A helical methionine, surrounded by the binder's hydrophobic side chains, marked the site on non-specific lipid-transfer protein-like 1 from Caenorhabditis elegans. The binder was a nanobody, and residues were numbered sequentially along each chain, not by an antibody scheme. All structures and binding effects were computed, and only experiments could confirm them.

Target sequence: MAFKSDVIFEEIKERIATDKEMVKKVGTSFRMTIAGADGKTKVWTIDAKSDTPYVGDDSSRPVEIEINIKDSDFIAIAAGKMKPDQAFMQGKMKLKGNIAKAMKLRTILDPKMLKAKL

Starting nanobody: QVQLVESGGGVVQPGRSLRLSCAASGFTSDNHIDGWYRQAPGKQRELVASIVVAIGETNYADSVKGRFTISRDNSKNTMYLQMNSLKPEDTAVYYCATLLNINNVQRLYWGQGTQVTVSS

This is the structural model for those sequences.
Amino acid sequence: MAFKSDVIFEEIKERIATDKEMVKKVGTSFRMTIAGADGKTKVWTIDAKSDTPYVGDDSSRPVEIEINIKDSDFIAIAAGKMKPDQAFMQGKMKLKGNIAKAMKLRTILDPKMLKAKL
Amino acid sequence: QVQLVESGGGVVQPGRSLRLSCAASGFTSDNHIDGWYRQAPGKQRELVASIVVAIGETNYADSVKGRFTISRDNSKNTMYLQMNSLKPEDTAVYYCATLLNINNVQRLYWGQGTQVTVSS
Repeated sequence: MAFKSDVIFEEIKERIATDKEMVKKVGTSFRMTIAGADGKTKVWTIDAKSDTPYVGDDSSRPVEIEINIKDSDFIAIAAGKMKPDQAFMQGKMKLKGNIAKAMKLRTILDPKMLKAKL
Repeated sequence: QVQLVESGGGVVQPGRSLRLSCAASGFTSDNHIDGWYRQAPGKQRELVASIVVAIGETNYADSVKGRFTISRDNSKNTMYLQMNSLKPEDTAVYYCATLLNINNVQRLYWGQGTQVTVSS
């Protein structure tokens, strides 16, 4: 497994399929480009905006928010060690799109709601 | 041209308060995060407070929680930092900053800084 964040995305995929309240609270869509320590990247699409919510590798789906972040920084956010706004302001998370919508990552990555051990 | 201008710095005794202001110009979008950074001599610049402008959500470094408050006057495009119960450790140059996203280009803009000195 090249990316530690994979387990977090798989959990998000399960939650988006079963938790309609969370989908409504998020109400936007993301393309997440995760940079690994080995220089490789992995792309995830999270769509909580359309009538057919989706998490996976289909990069043809349109999204509102594009984010680039290192695997290690993503894990730090999910573990509650770094806040998303700190990550943006410190240059650890690169954004295309609306910043207020991007802050919905707090709902998706809430450490209290995540089952995966980091 | 995006410009950020700080004011309100000075020399104060421990336990006192200061209010910093930062007037922003050159953009009309609310798609930005405003923040205050500080840099003490020999230290790296650190983010102490931030506000997501469109929704008003704030965040603070642990070292200033409960003492500092970031706020905005949106009609003046001006952000503030209320600094209460100041300590000598708060001595630094304070910079306002905004992370602005225009046409999907993210850029961090800085003011020139204002000195805050807390000493007896």

In the starting model, that methionine, target M89, touched binder I33, Y37, L47, L99 and L108. Binder CDR1 and CDR3 hydrogen-bonded to the target backbone between L95 and I99, while CDR2 faced the charged target residues K83, D85 and R106. Each candidate was made from, and compared with, the best design so far, termed the parent.

## Candidate 1: N31T

Binder N31 in CDR1 hydrogen-bonded to the backbone of target G97 and I99 and lay against I99. The N31T substitution was predicted to weaken binding. Threonine touched only target A100, probably because its short, branched side chain could not reproduce the amide's bonds.

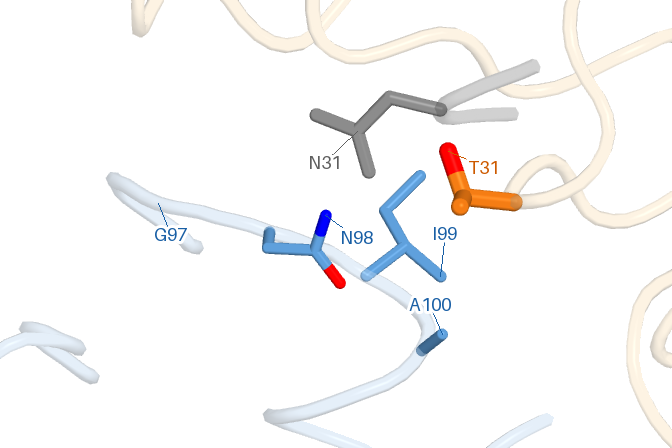
N31T near target G97 to A100, with the old side chain gray, the new one orange and target residues blue. Throughout, dashed lines are the polar contacts of just the one model drawn; the discussion ignores those that don't recur across predictions.

## Candidate 2: N31M

N31M exchanged the same backbone-bonding amide for a flexible, nonpolar side chain. Computed binding went down. Methionine rested against target N98 but formed neither hydrogen bond, suggesting that this stretch of target backbone was better served by a polar partner.

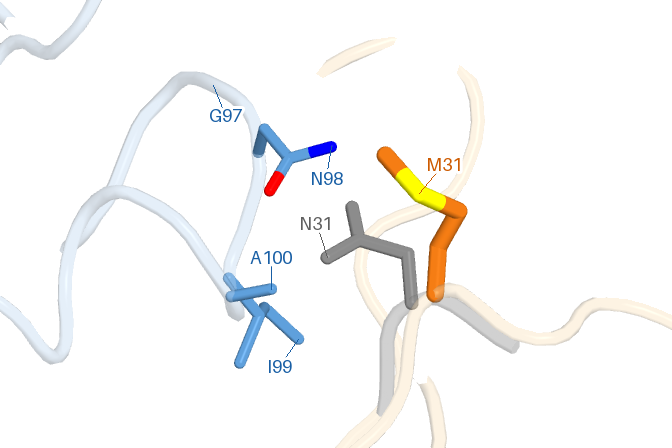
N31M beside target G97, N98, I99 and A100.

## Candidate 3: L108W

L108W enlarged a CDR3 residue that touched target M89. Predicted affinity decreased. Tryptophan still met M89, but binder L99 lost its own contact with that methionine and binder N104 no longer lay against target K96. The large ring may have displaced its CDR3 neighbours.

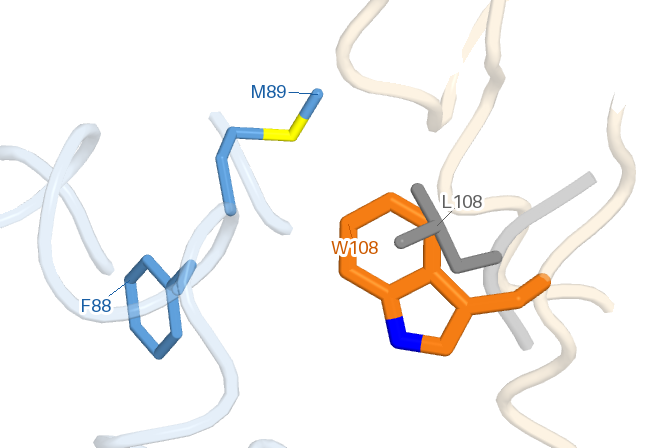
L108W beside target F88 and M89.

## Candidate 4: Q106W

Binder Q106 in CDR3 hydrogen-bonded to the backbone of target L95, a strand residue. With Q106W, the modelled interface deteriorated. Tryptophan kept the bond and added contacts with target L95 and I99, but binder Y37 and N101 lost their bonds to the target backbone. Accommodating the ring apparently cost more than it returned.

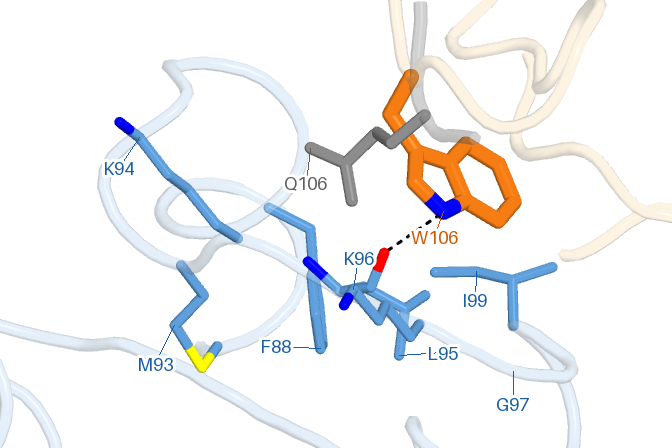
Q106W with target F88, M93 to G97, and I99.

## Candidate 5: S50R and A97R

Arginines replaced binder S50 in CDR2, which hydrogen-bonded to target D85, and binder A97 in CDR3, which grazed target M89. The pair was predicted to diminish binding greatly. The complex could not be modelled with confidence, so no new contacts could be assigned. Crowding by one or both long side chains was a plausible cause.

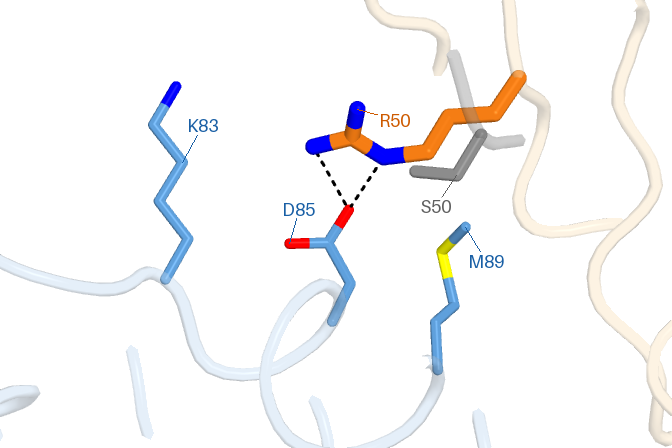
S50R with target K83, D85 and M89.

## Candidate 6: N31D and I102E

N31D put a charge on the binder residue that bonded to target G97 and I99, and I102E changed a CDR3 residue with no lasting target contact. Predicted affinity increased, and this candidate became the parent. Aspartate kept the I99 backbone bond and lay against target N98 and I99, while binder E102 remained unengaged. The contacts did not explain the gain, and neither substitution could be credited alone.

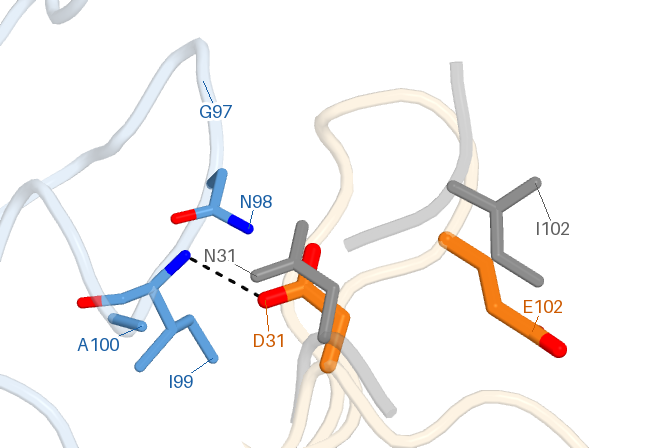
N31D and I102E, shown with target G97 to A100.

## Candidate 7: N101V

In CDR3, binder N101 bonded to the backbone of target G97 and touched I99. N101V was predicted to strengthen binding slightly and was carried forward. Valine gave up the bond but nestled against both target L95 and I99, and binder D31 gained bonds to target N98 and A100. A compact nonpolar group probably suited those two aliphatic side chains.

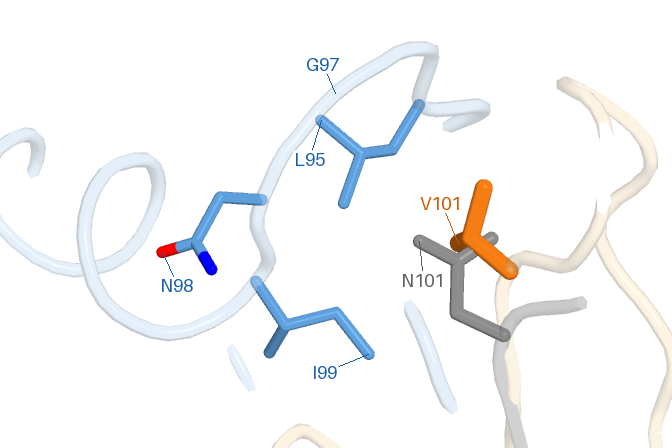
N101V beside target L95, G97, N98 and I99.

## Candidate 8: S50K and N104Q

S50K replaced the binder serine bonded to target D85, and N104Q lengthened a CDR3 residue resting on target K96. Computed binding went down sharply. Lysine formed a salt bridge with D85 but also approached the positive charge of target R106, while glutamine scarcely reached K96. Repulsion and crowding may have outweighed the salt bridge, although the two substitutions were not separated.

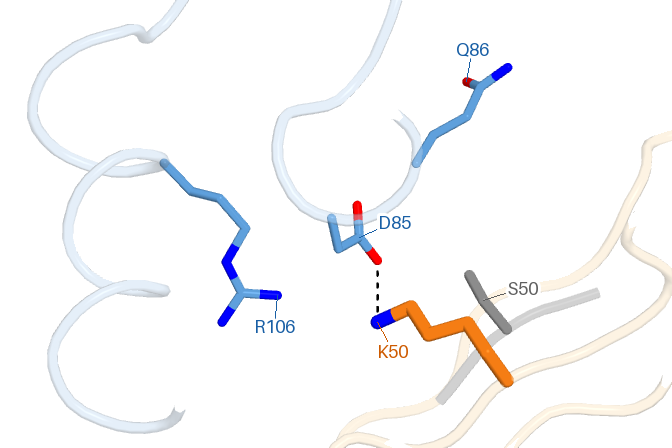
S50K among target D85, Q86 and R106.

## Candidate 9: D31N and Q106L

D31N restored asparagine where binder D31 bonded to target N98, I99 and A100. Q106L removed a glutamine that bonded to the backbone of target M93 and L95 and touched K94. The modelled interface deteriorated markedly. Asparagine recovered its original backbone bonds, whereas leucine offered only packing against target F88, K94 and L95. Losing the bonds to the strand was a likely contributor.

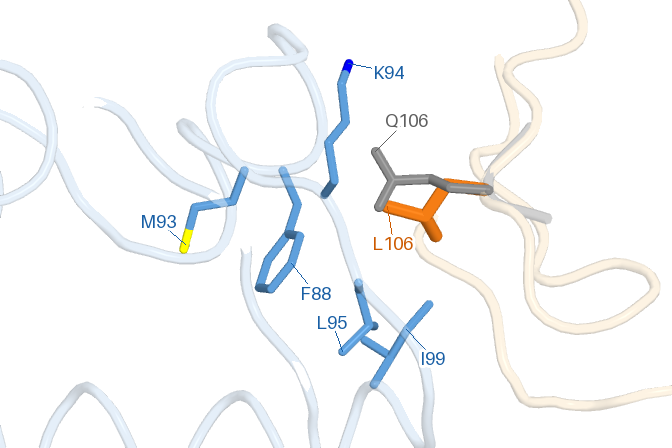
Q106L with target F88, M93, K94, L95 and I99.

## Candidate 10: L108P

L108P placed proline at a CDR3 position adjoining target M89. It was predicted to weaken binding. Proline still touched M89, but the nanobody shifted on the target, and binder D31 lost contacts with target N98 and I99. Proline's restricted backbone may have altered CDR3 enough to disturb the wider fit.

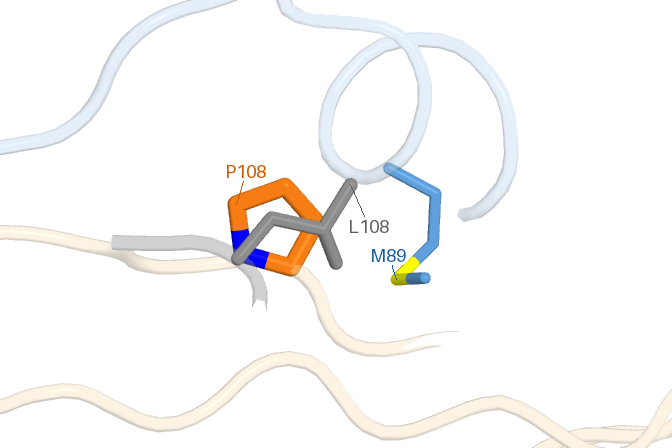
L108P next to target M89.

## Candidate 11: H32W and G35F

Large aromatic residues replaced binder H32 and G35 in CDR1, which only brushed target I99 and M89, respectively. Predicted affinity decreased substantially. Tryptophan remained marginal, while phenylalanine pressed against target D85 and M89. Binder I33 lost target F88 and M89, and binder Y37 lost its backbone bond, suggesting that the phenyl ring intruded on an already fitted patch.

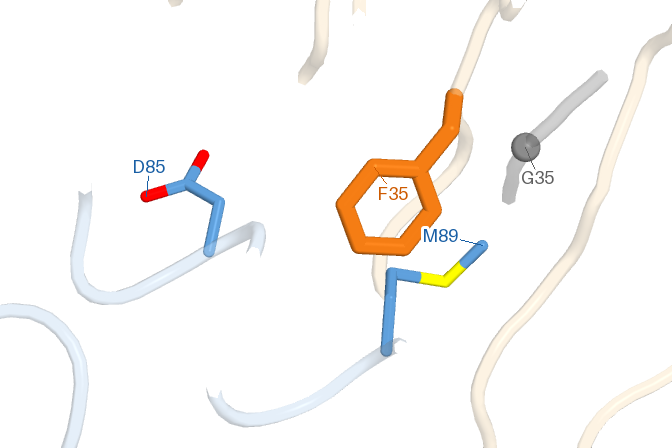
G35F beside target D85 and M89.

## Candidate 12: D31N and H32R

D31N again replaced the aspartate bonded to target N98, I99 and A100, now alongside H32R at the fringe of target I99. Computed binding went up slightly, and both substitutions were retained. Asparagine bonded to the backbone of target G97 and I99, and arginine hardly touched the target. Binder I55 and N59 regained contacts while others were lost, leaving no clear cause for the small gain.

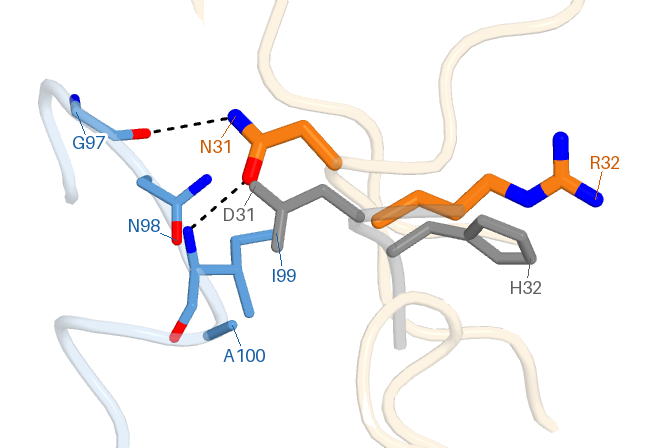
D31N and H32R near target G97 to A100.

## Candidate 13: E57L and Q106L

Leucines replaced binder E57 in CDR2, which formed a salt bridge with target R106, and binder Q106, which bonded to the backbone of target M93 and L95. The combination was predicted to diminish binding. Binder L57 lay against target M103 and R106, and binder L106 against target F88, L95 and I99. As in the earlier Q106L candidate, nonpolar contact seemed not to repay the lost polar bonds.

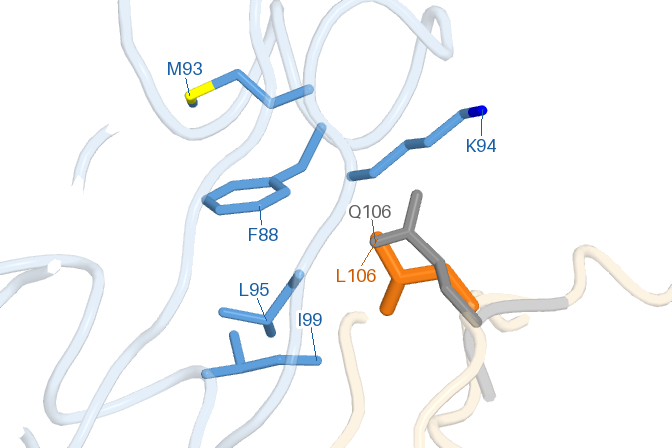
Q106L alongside target F88, M93 to L95, and I99.

## Candidate 14: N31H and N59W

N31H altered the binder's link to the backbone of target G97 and I99, and N59W replaced a CDR2 residue hydrogen-bonded to target K83 and D85. The modelled interface deteriorated severely. Histidine preserved the contacts of N31, but tryptophan covered target K83, D85 and Q86 without hydrogen bonds, and binder I33 lost target D85 and F88. This pointed to N59W as the likelier cause without isolating it.

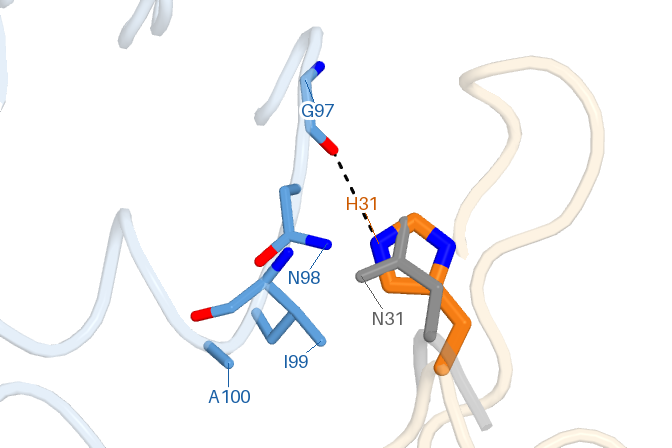
N31H with target G97, N98, I99 and A100.

## Candidate 15: D30L and N31D

In CDR1, D30L changed a residue with no persistent target contact, and N31D replaced the amide bonded to target G97 and I99. Predicted affinity decreased. Leucine found no stable partner, while aspartate traded the G97 bond for bonds to target N98 and A100. The contacts gave no clear explanation, and the result cautioned against crediting the earlier gain to N31D alone.

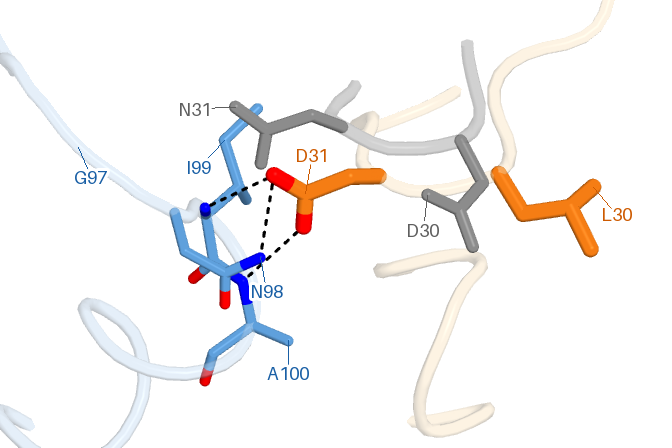
N31D and D30L, shown with target G97 to A100.

## Candidate 16: E57Y

E57Y exchanged the CDR2 glutamate paired with target R106 for an aromatic residue. It was predicted to boost binding and entered the parent. Despite losing the salt bridge, tyrosine lay against target D85, M103 and R106. Its ring probably suited the methionine and the arginine's long side chain, with the hydroxyl tolerating the charged surroundings.

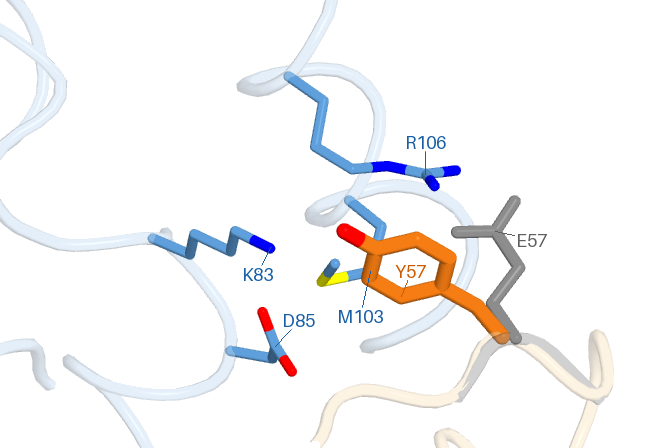
E57Y among target K83, D85, M103 and R106.

## Candidate 17: N31Q and V101M

Both substitutions lengthened binder side chains: N31 had bonded to the backbone of target G97 and I99, and V101 had touched target I99. Computed binding went down. Glutamine bonded to target N98 and I99 but lost the G97 bond and the close packing, while methionine reached target L95 and I99. One or both may have been too long for this surface.

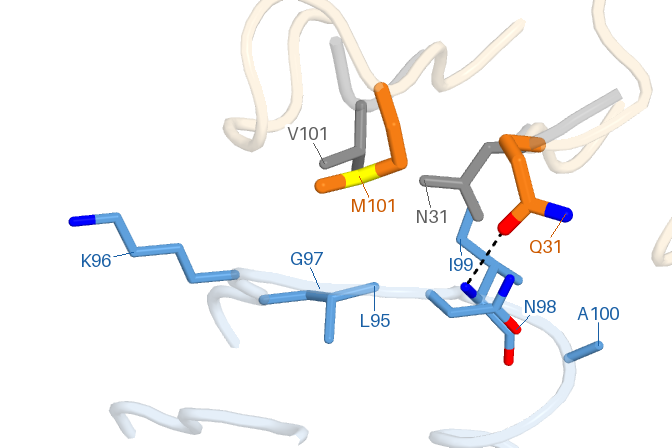
N31Q and V101M along target L95 to A100.

## Candidate 18: V101N

V101N returned the starting asparagine to the CDR3 position resting on target I99. The reversion was predicted to weaken binding. Asparagine regained the bond to the target G97 backbone, but binder N104 lost its own bond there, and binder Y57 lost target M103. Results in both directions thus suggested a preference for valine beside target I99.

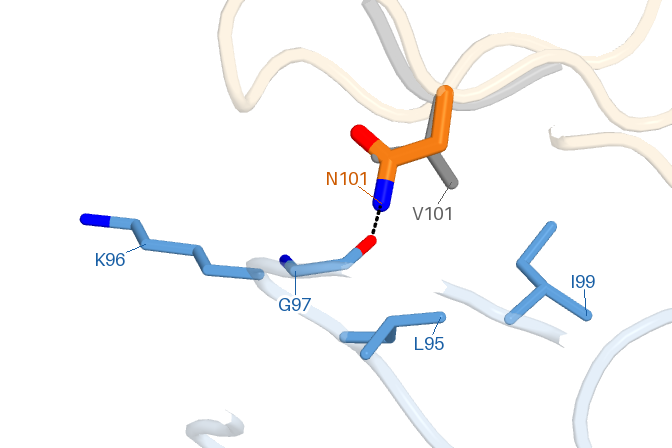
V101N beside target L95, K96, G97 and I99.

## Candidate 19: V52M and Y57W

These substitutions enlarged two CDR2 residues: binder V52 touched target M103, and binder Y57 touched target D85, M103 and R106. Predicted affinity decreased steeply. Methionine spread across target I99, A100 and M103, but tryptophan lost D85, and binder I33 and I55 also lost contacts. The combined bulk may have overfilled the space around target M103.

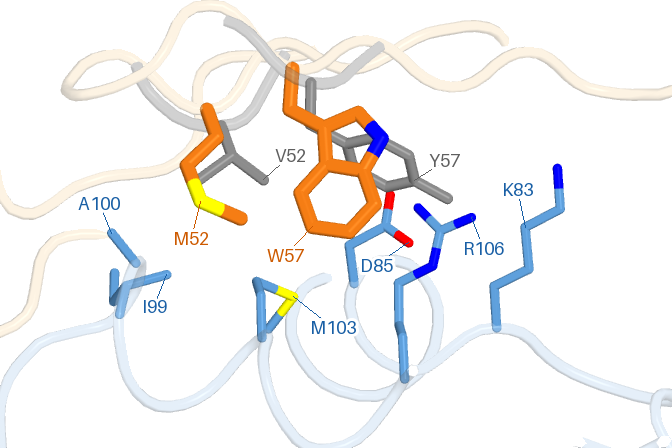
Y57W and V52M with target K83, D85, I99, A100, M103 and R106.

## The final design and what the predictions favored

Candidate 16 was the best design overall, and its predicted affinity was greatly increased over the start. It carried H32R, E57Y, N101V and I102E, with position 31 restored to asparagine.

Final nanobody: QVQLVESGGGVVQPGRSLRLSCAASGFTSDNRIDGWYRQAPGKQRELVASIVVAIGYTNYADSVKGRFTISRDNSKNTMYLQMNSLKPEDTAVYYCATLLVENNVQRLYWGQGTQVTVSS

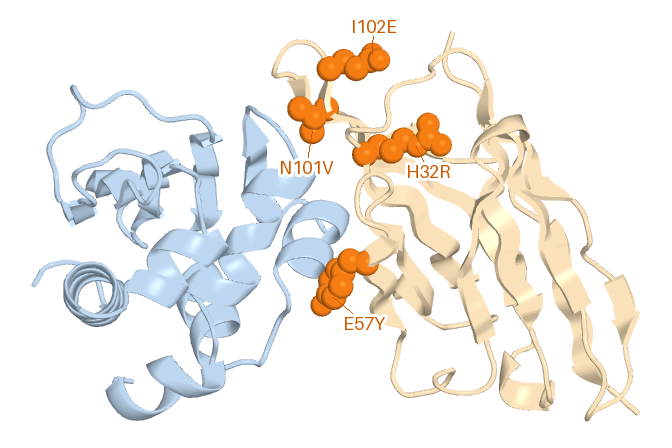
The final complex, with the target pale blue, the binder pale orange and side chains that differ from the start as orange spheres.

The predictions favored a closely fitted hydrophobic core, with binder I33, Y37, L47 and L99 covering the patch formed by target F88 and M89. Beside it, they favored a compact valine at binder position 101 against target I99, and tyrosine at position 57, which joined binder V52 and I55 on target M103. Binder R32 and E102 made little or no contact, and their individual value remained unknown.

Around this core, the predictions favored small or medium polar side chains. The amides of binder N31, N104 and Q106 bonded to the target backbone from L95 to I99, while binder S50 and N59 engaged target D85, with N59 also reaching target K83.

The predictions disfavored tryptophan or proline at binder position 108, tryptophan at 106, and threonine or methionine at 31. Paired substitutions also argued, less directly, against long cationic residues at binder position 50, leucine at 106, and added bulk at 35, 52 or 59. Overall, they favored new packing that left the binder's I33 contacts and its network of backbone hydrogen bonds largely intact.